# Side-chain replacements in a minibinder against a copper-binding protein

The target was a copper-binding protein from Pseudomonadota, possibly a single domain of it.

Target sequence: MKKILWLGLIGFLSMGLTGASVAQEPPVSATGVVQQVKPEQQKVKIDHDPIPALGWPAMSMYFRVKDKTVLEGVSPGDKVRFEMKKDAKGLAITRIEKAAK

Starting binder sequence: EPLSEEELRKAMAKIMDAIVDLVDKKGYSLDKQRIVKEKDGTTLYFELRRNGKPVFITVFLRKKQ

In silico complex, binder last:
């Protein structure tokens, strides 16, 4: 004895959503103060403000960057806004902009 | 009793840095991560992958009395 549910409705949706483009997450934006820049290791340490989209509290931690060019013109002490995306290895910063004070 | 905000921030940062090193230097990828606040502490969940095989790391952060 098993429950039989909703079998009468399945035929309408089985056309399938083709290649759902939702596999890629939107960029995550954050802010913080740059603490250390390591371009040859493609990393930057940022004392970042809370990031609610990720559930992260404020932390001073290293972030991977997409490539060294992301770090051009970035120096310790800079207040920045940055964007992150997930790549094949995980989360990485794709863009950093200096913020007005 | 939970960690203070400063203790939590520092511990989480060290754990995140270690995960970044695994990804950067040891051939891991990080598929998922999650932070859960609980009554007696915070738990960090990481789902990594190396050579196509999943690796799960769970870190319990709480203050021992």
């Amino acid at each position: 004895m098993k429950k039989i549910l909703w079998l009468g409705l399945i035929g309408f949706l089985s056309m399938g959503l083709t290649g759902a483009s939702v596999a890629q997450e939107p960029p995550v934006s954050a802010t913080g103060v740059v603490q250390q820049v390591k371009p040859e290791q493609q990393k930057v340490k940022i004392d970042h403000d809370p990031i609610p989209a990720l559930g992260w509290p404020a932390m001073s931690m290293y972030f991977r960057v997409k490539d060294k060019t992301v770090l051009e013109g970035v120096s310790p002490g800079d207040k920045v806004r940055f964007e992150m995306k997930k790549d094949a290895k995980g989360l990485a910063i794709t863009r950093i902009e200096k913020a007005a004070k | 009793e939970p960690l203070s905000e400063e203790e939590l921030r520092k511990a989480m940062a060290k754990i995140m840095d270690a995960i970044v090193d695994l990804v950067d230097k040891k051939g891991y990828s990080l598929d998922k991560q999650r932070i859960v606040k609980e009554k007696d502490g915070t738990t960090l969940y990481f789902e990594l992958r190396r050579n196509g095989k999943p690796v799960f790391i769970t870190v319990f952060l709480r203050k021992k009395q």

All structures and binding effects described here were predicted by computation, and none was measured.

## 1. V20Y/V23W

The calculation strongly disfavored V20Y/V23W, so the starting design remained the running best. In the binder's helix, V20 had only grazed target K43, Y62 and R64, while V23 rested against target R64 and K89. The variant had no reliable bound structure. Two large aromatic rings about a helical turn apart may have crowded this surface, although neither replacement was tested alone.

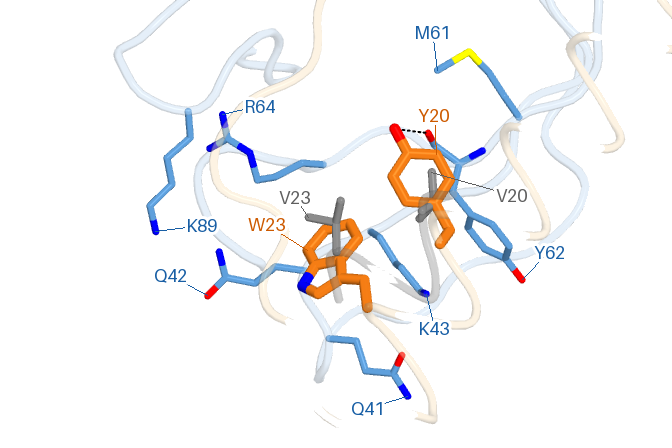
V20Y/V23W near target K43, Y62, R64 and K89, with old side chains in gray, new ones in orange and target residues in blue. Here and below, any dashes link polar atoms that lie close in one sampled model; the text goes by what most predictions agree on, which may be fewer bonds.

## 2. A13K/V23F

A13K/V23F was expected to hurt binding greatly and was dropped. The small A13 of the binder's helix had lightly touched target M59, S60 and M61. New contacts could not be assigned with confidence, but lysine plausibly brought too much length and charge near the methionines, while phenylalanine again put a ring at binder position 23.

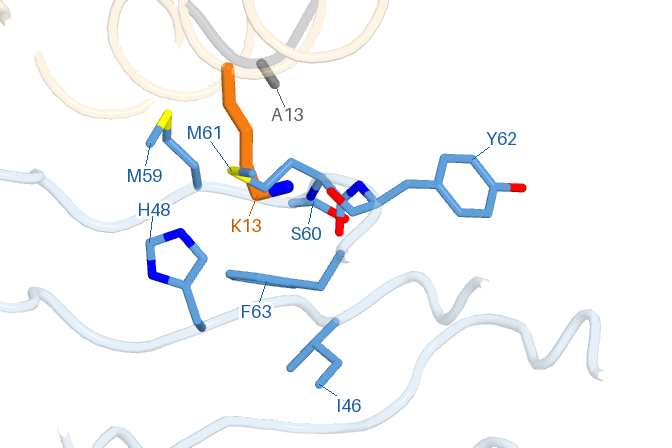
A13K overlaid on the earlier pose, beside target M59, S60 and M61.

## 3. M12I/L30Y

M12I/L30Y was heavily disfavored relative to the running best. M12 in the binder's helix had lain against target P57 and M59, and L30 in its first strand had shared a backbone hydrogen bond with target K89. The variant's placement was uncertain. Shorter, branched isoleucine may have lacked methionine's reach. Tyrosine could in principle have kept the backbone bond, so that contact did not explain the loss.

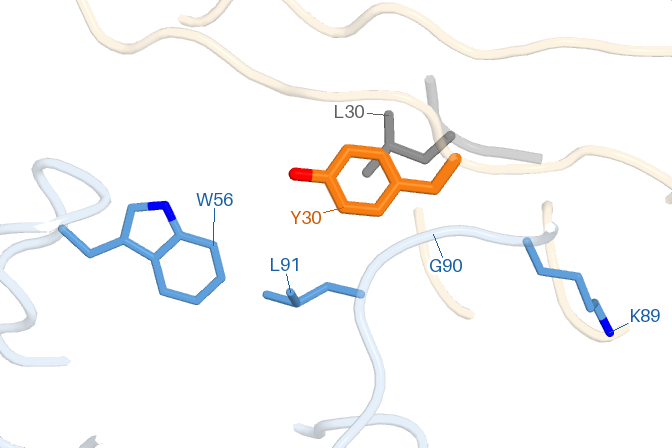
L30Y superimposed on the earlier pose, with target W56, K89, G90 and L91.

## 4. A13L/S29W

The pair A13L/S29W was expected to hurt considerably, and neither replacement was kept. S29 on the binder's strand had sat against K89 in a target loop. Both replacements enlarged small residues already close to the target, so crowding was a reasonable inference, though no dependable complex emerged to show it.

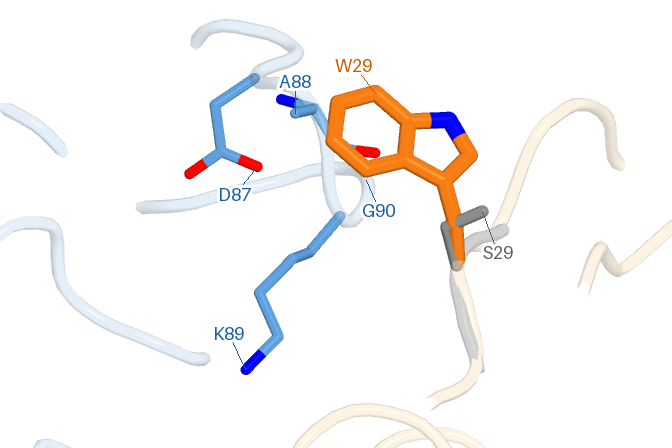
S29W laid onto the earlier pose, next to target D87, A88, K89 and G90.

## 5. D17A/D21Y

D17A/D21Y was disfavored by a wide margin. From the binder's helix, D17 had leaned on target Y62 and hydrogen-bonded to its backbone, while D21 formed a salt bridge with target K43. Alanine's side chain cannot accept a hydrogen bond, and tyrosine lacks the negative charge. Losing these polar anchors could explain why the variant found no convincing position.

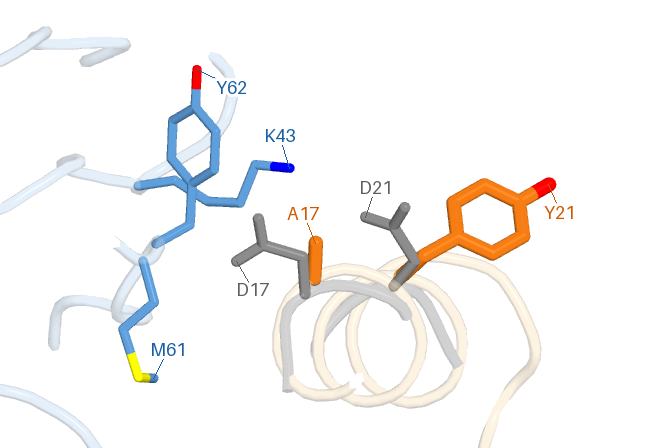
D17A/D21Y overlaid on the earlier pose, with target K43, M61 and Y62.

## 6. D17V/V23D

The calculation sharply disfavored D17V/V23D, leaving the running best unchanged. An aspartate at binder position 23 might have paired with target R64 or K89, but no trustworthy structure supported this. Any such attraction was perhaps outweighed by the loss of V23's nonpolar contact or of the hydrogen bond from binder D17 to target Y62.

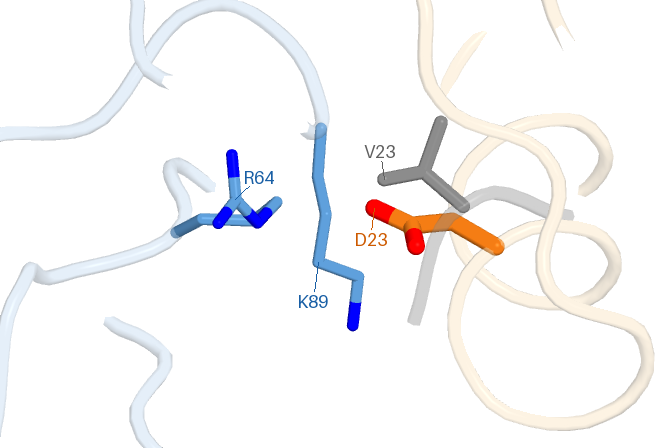
V23D placed on the earlier pose, near target R64 and K89.

## 7. M16Q/V23P

M16Q/V23P was expected to hurt severely. M16 in the binder's helix had nestled against target W56, M59 and M61, a hydrophobic patch poorly suited to glutamine's polar amide. Proline, lacking a backbone amide hydrogen, could also have disturbed the helix. With the bound arrangement unresolved, either cause remained possible.

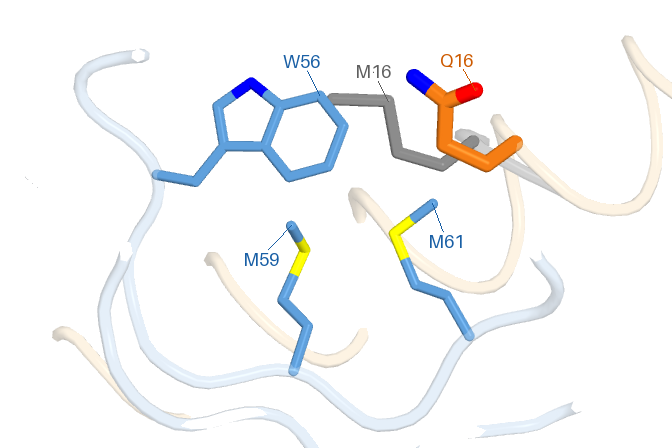
M16Q superimposed on the earlier pose, with target W56, M59 and M61.

## 8. D21Q/V23E

D21Q/V23E was strongly disfavored by the calculation and was set aside. It removed the binder charge that had paired with target K43 and introduced one where V23 had met target R64 and K89. No clear binding mode resulted, suggesting that an acid near basic residues could not simply stand in for the existing salt bridge and packing.

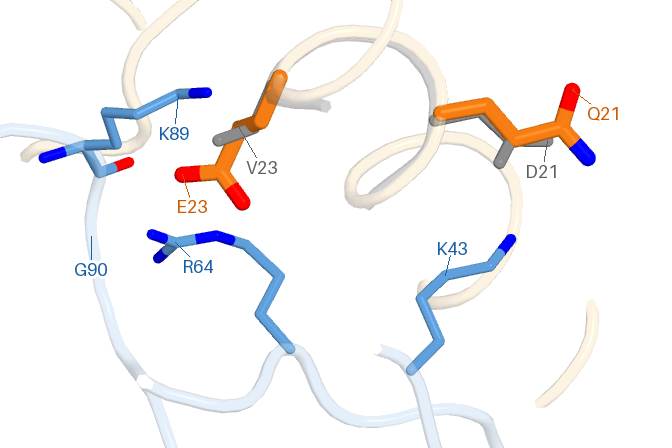
D21Q/V23E laid onto the earlier pose, with target K43, R64 and K89.

## 9. A13K/L30M

Compared with the running best, A13K/L30M was expected to hurt greatly. The variant could not be placed reliably. Methionine retained the backbone groups through which binder L30 had bonded to target K89, which cast some suspicion on the lysine near target M59 and M61. However, A13K had a partner in both its appearances, so its own cost was unknown.

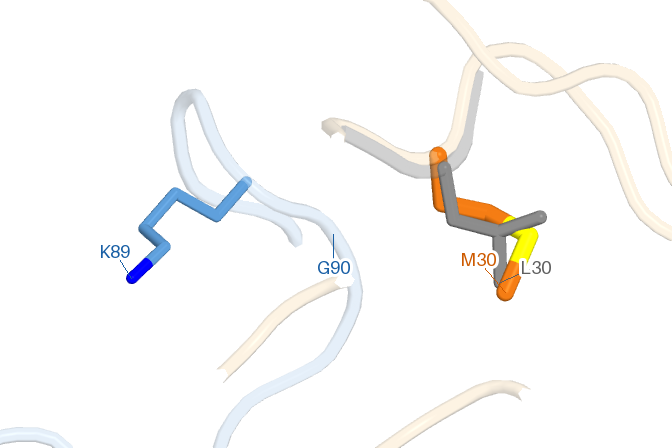
L30M overlaid on the earlier pose, beside target K89 and G90.

## 10. M12R/D17R

The calculation heavily disfavored M12R/D17R. One arginine put a charge where binder M12 had met the nonpolar target residues P57 and M59. The other exchanged the short hydrogen-bond acceptor facing the backbone of target Y62 for a long donor. Either mismatch might account for the absence of a well-defined complex.

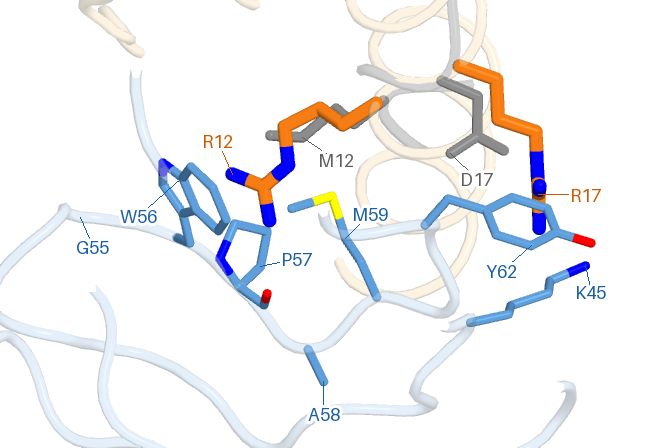
M12R/D17R placed on the earlier pose, with target K45, P57, M59 and Y62.

## 11. R9N/D17T

R9N/D17T was expected to hurt substantially and was discarded. R9 in the binder's helix had lain along target A58 and M59, which the shorter asparagine might not reach. Threonine can form hydrogen bonds, but it is uncharged and branched, and may have imitated binder D17 poorly at target Y62. The new contacts were too uncertain to check either idea.

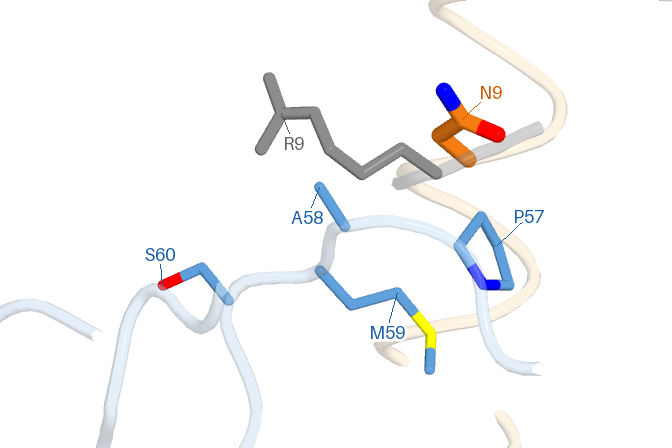
R9N superimposed on the earlier pose, near target P57, A58, M59 and S60.

## 12. K32Q/Q33F

K32Q/Q33F was markedly disfavored. On the binder's strand, K32 had made no consistent target contact, whereas Q33 rested on target W56. Phenylalanine can pack well against tryptophan, yet the variant yielded no credible bound structure. The original contacts offered no clear explanation.

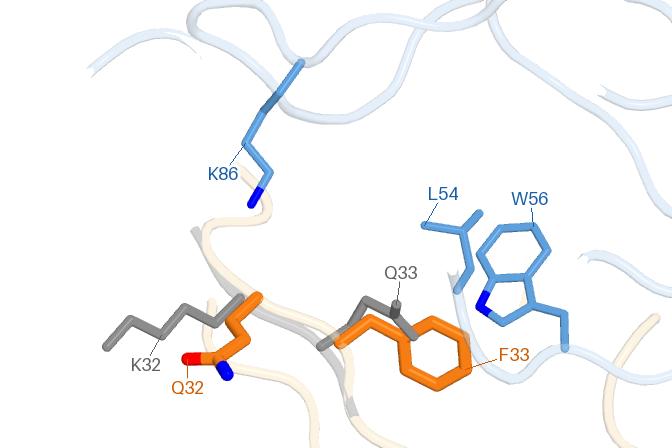
K32Q/Q33F overlaid on the earlier pose, with target L54, W56 and K86.

## 13. M16T/K25Q

M16T/K25Q was expected to hurt greatly, so the starting design was still the running best. K25 in the binder's helix had stood near the like charge of target K43, and glutamine should have eased that repulsion. Threonine, however, was probably too short to cover target W56, M59 and M61 as binder M16 had. The variant's geometry was unreliable, and any benefit of K25Q stayed hidden.

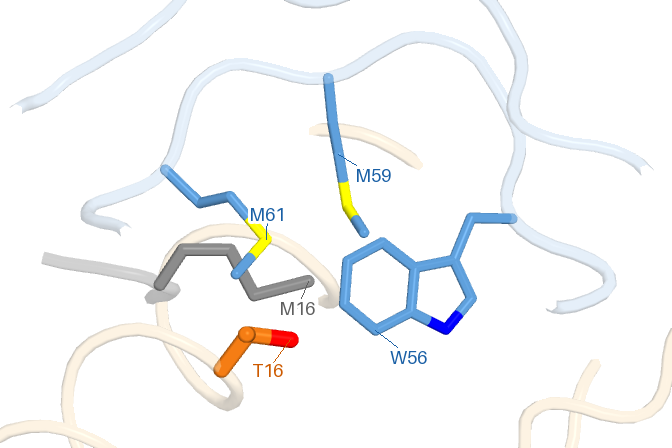
M16T with target W56, M59 and M61.

## 14. V20L/D31V

V20L/D31V was strongly favored by the calculation and became the running best. Where binder V20 had only brushed the surface, L20 packed against Y62, F63 and R64 along a target strand. Leucine's extra carbon plausibly closed a gap, without the rigid bulk of the tyrosine in variant 1.

On the binder's strand, V31 kept the backbone hydrogen bond that D31 had made to target K86. Elsewhere, binder V23 lost its packing against target R64, as did binder Q33 against target W56. The contacts pointed toward leucine as a source of the predicted gain, but the two replacements were never separated.

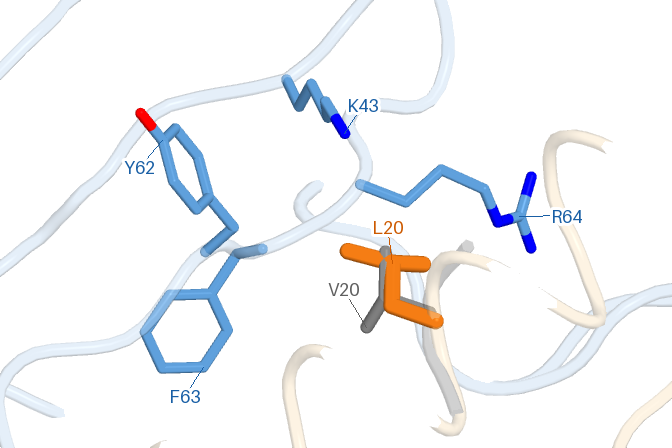
V20L with target K43, Y62, F63 and R64.

## 15. E1G/L30V

Added to V20L/D31V, E1G/L30V was expected to help, and this variant took over as the running best. Neither E1 nor G1, at the binder's terminus, engaged the target steadily, and binder V30 preserved the backbone-to-backbone hydrogen bond with target K89. The contacts therefore did not explain the gain. Valine favors strand geometry and may have supported this segment while staying more compact than the tyrosine and methionine tried earlier, but E1G could also have contributed.

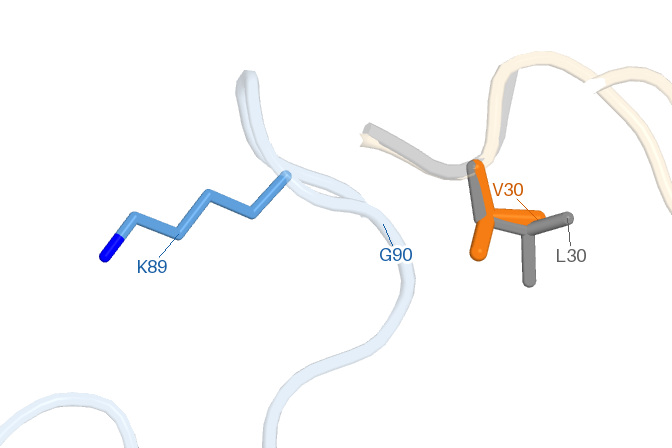
L30V beside target K89 and G90.

## 16. D17M/Q33V

The calculation strongly disfavored D17M/Q33V, and neither replacement was carried forward. In the running best, binder D17 lay against target M61 and Y62 and hydrogen-bonded to the Y62 backbone, while binder Q33 only skimmed target W56 and L91. The variant had no secure placement. Methionine could offer packing but was a poor substitute for the carboxylate, whose loss was a plausible cause shared by every variant at position 17.

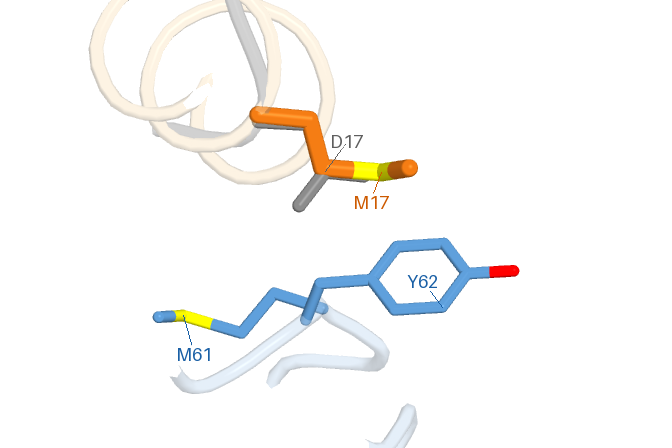
D17M laid onto the earlier pose, with target M61 and Y62.

## The resulting design and the target's preferences

The best design overall was variant 15, carrying E1G/V20L/L30V/D31V. The calculation favored it strongly over the start and modelled its interface with confidence.

Final binder sequence: GPLSEEELRKAMAKIMDAILDLVDKKGYSVVKQRIVKEKDGTTLYFELRRNGKPVFITVFLRKKQ

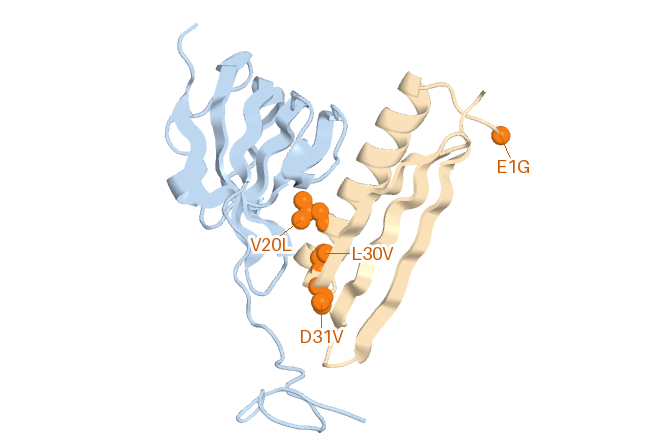
The whole final complex, with the target in pale blue, the binder in pale orange and the side chains that differ from the start as orange spheres.

The predictions favored a binder helix presenting flexible, nonpolar side chains: M12 against target P57 and M59, M16 against target W56 and M61, and L20 against target Y62, F63 and R64. Around them, the binder's long R9 reached target P57, its small A13 fitted against target M59, and its compact V23 met target K89. Two binder aspartates supplied polar anchors, D17 to the backbone of target Y62 and D21 to target K43.

Along the binder's strand, the favored design had valines at positions 30 and 31, bonded through their backbones to target K89 and K86. A small binder S29 lay against target K89, and a hydrophobic binder I35 against target W56.

Because replacements always came in pairs, the cautions for individual binder positions remained inferences. The predictions weighed against enlarging A13 or S29, shortening R9, trading M12 or M16 for branched or polar residues, and removing either anchoring aspartate. They also disfavored variants with aromatic rings at positions 20, 23, 30 or 33, and those with an acid or proline at position 23.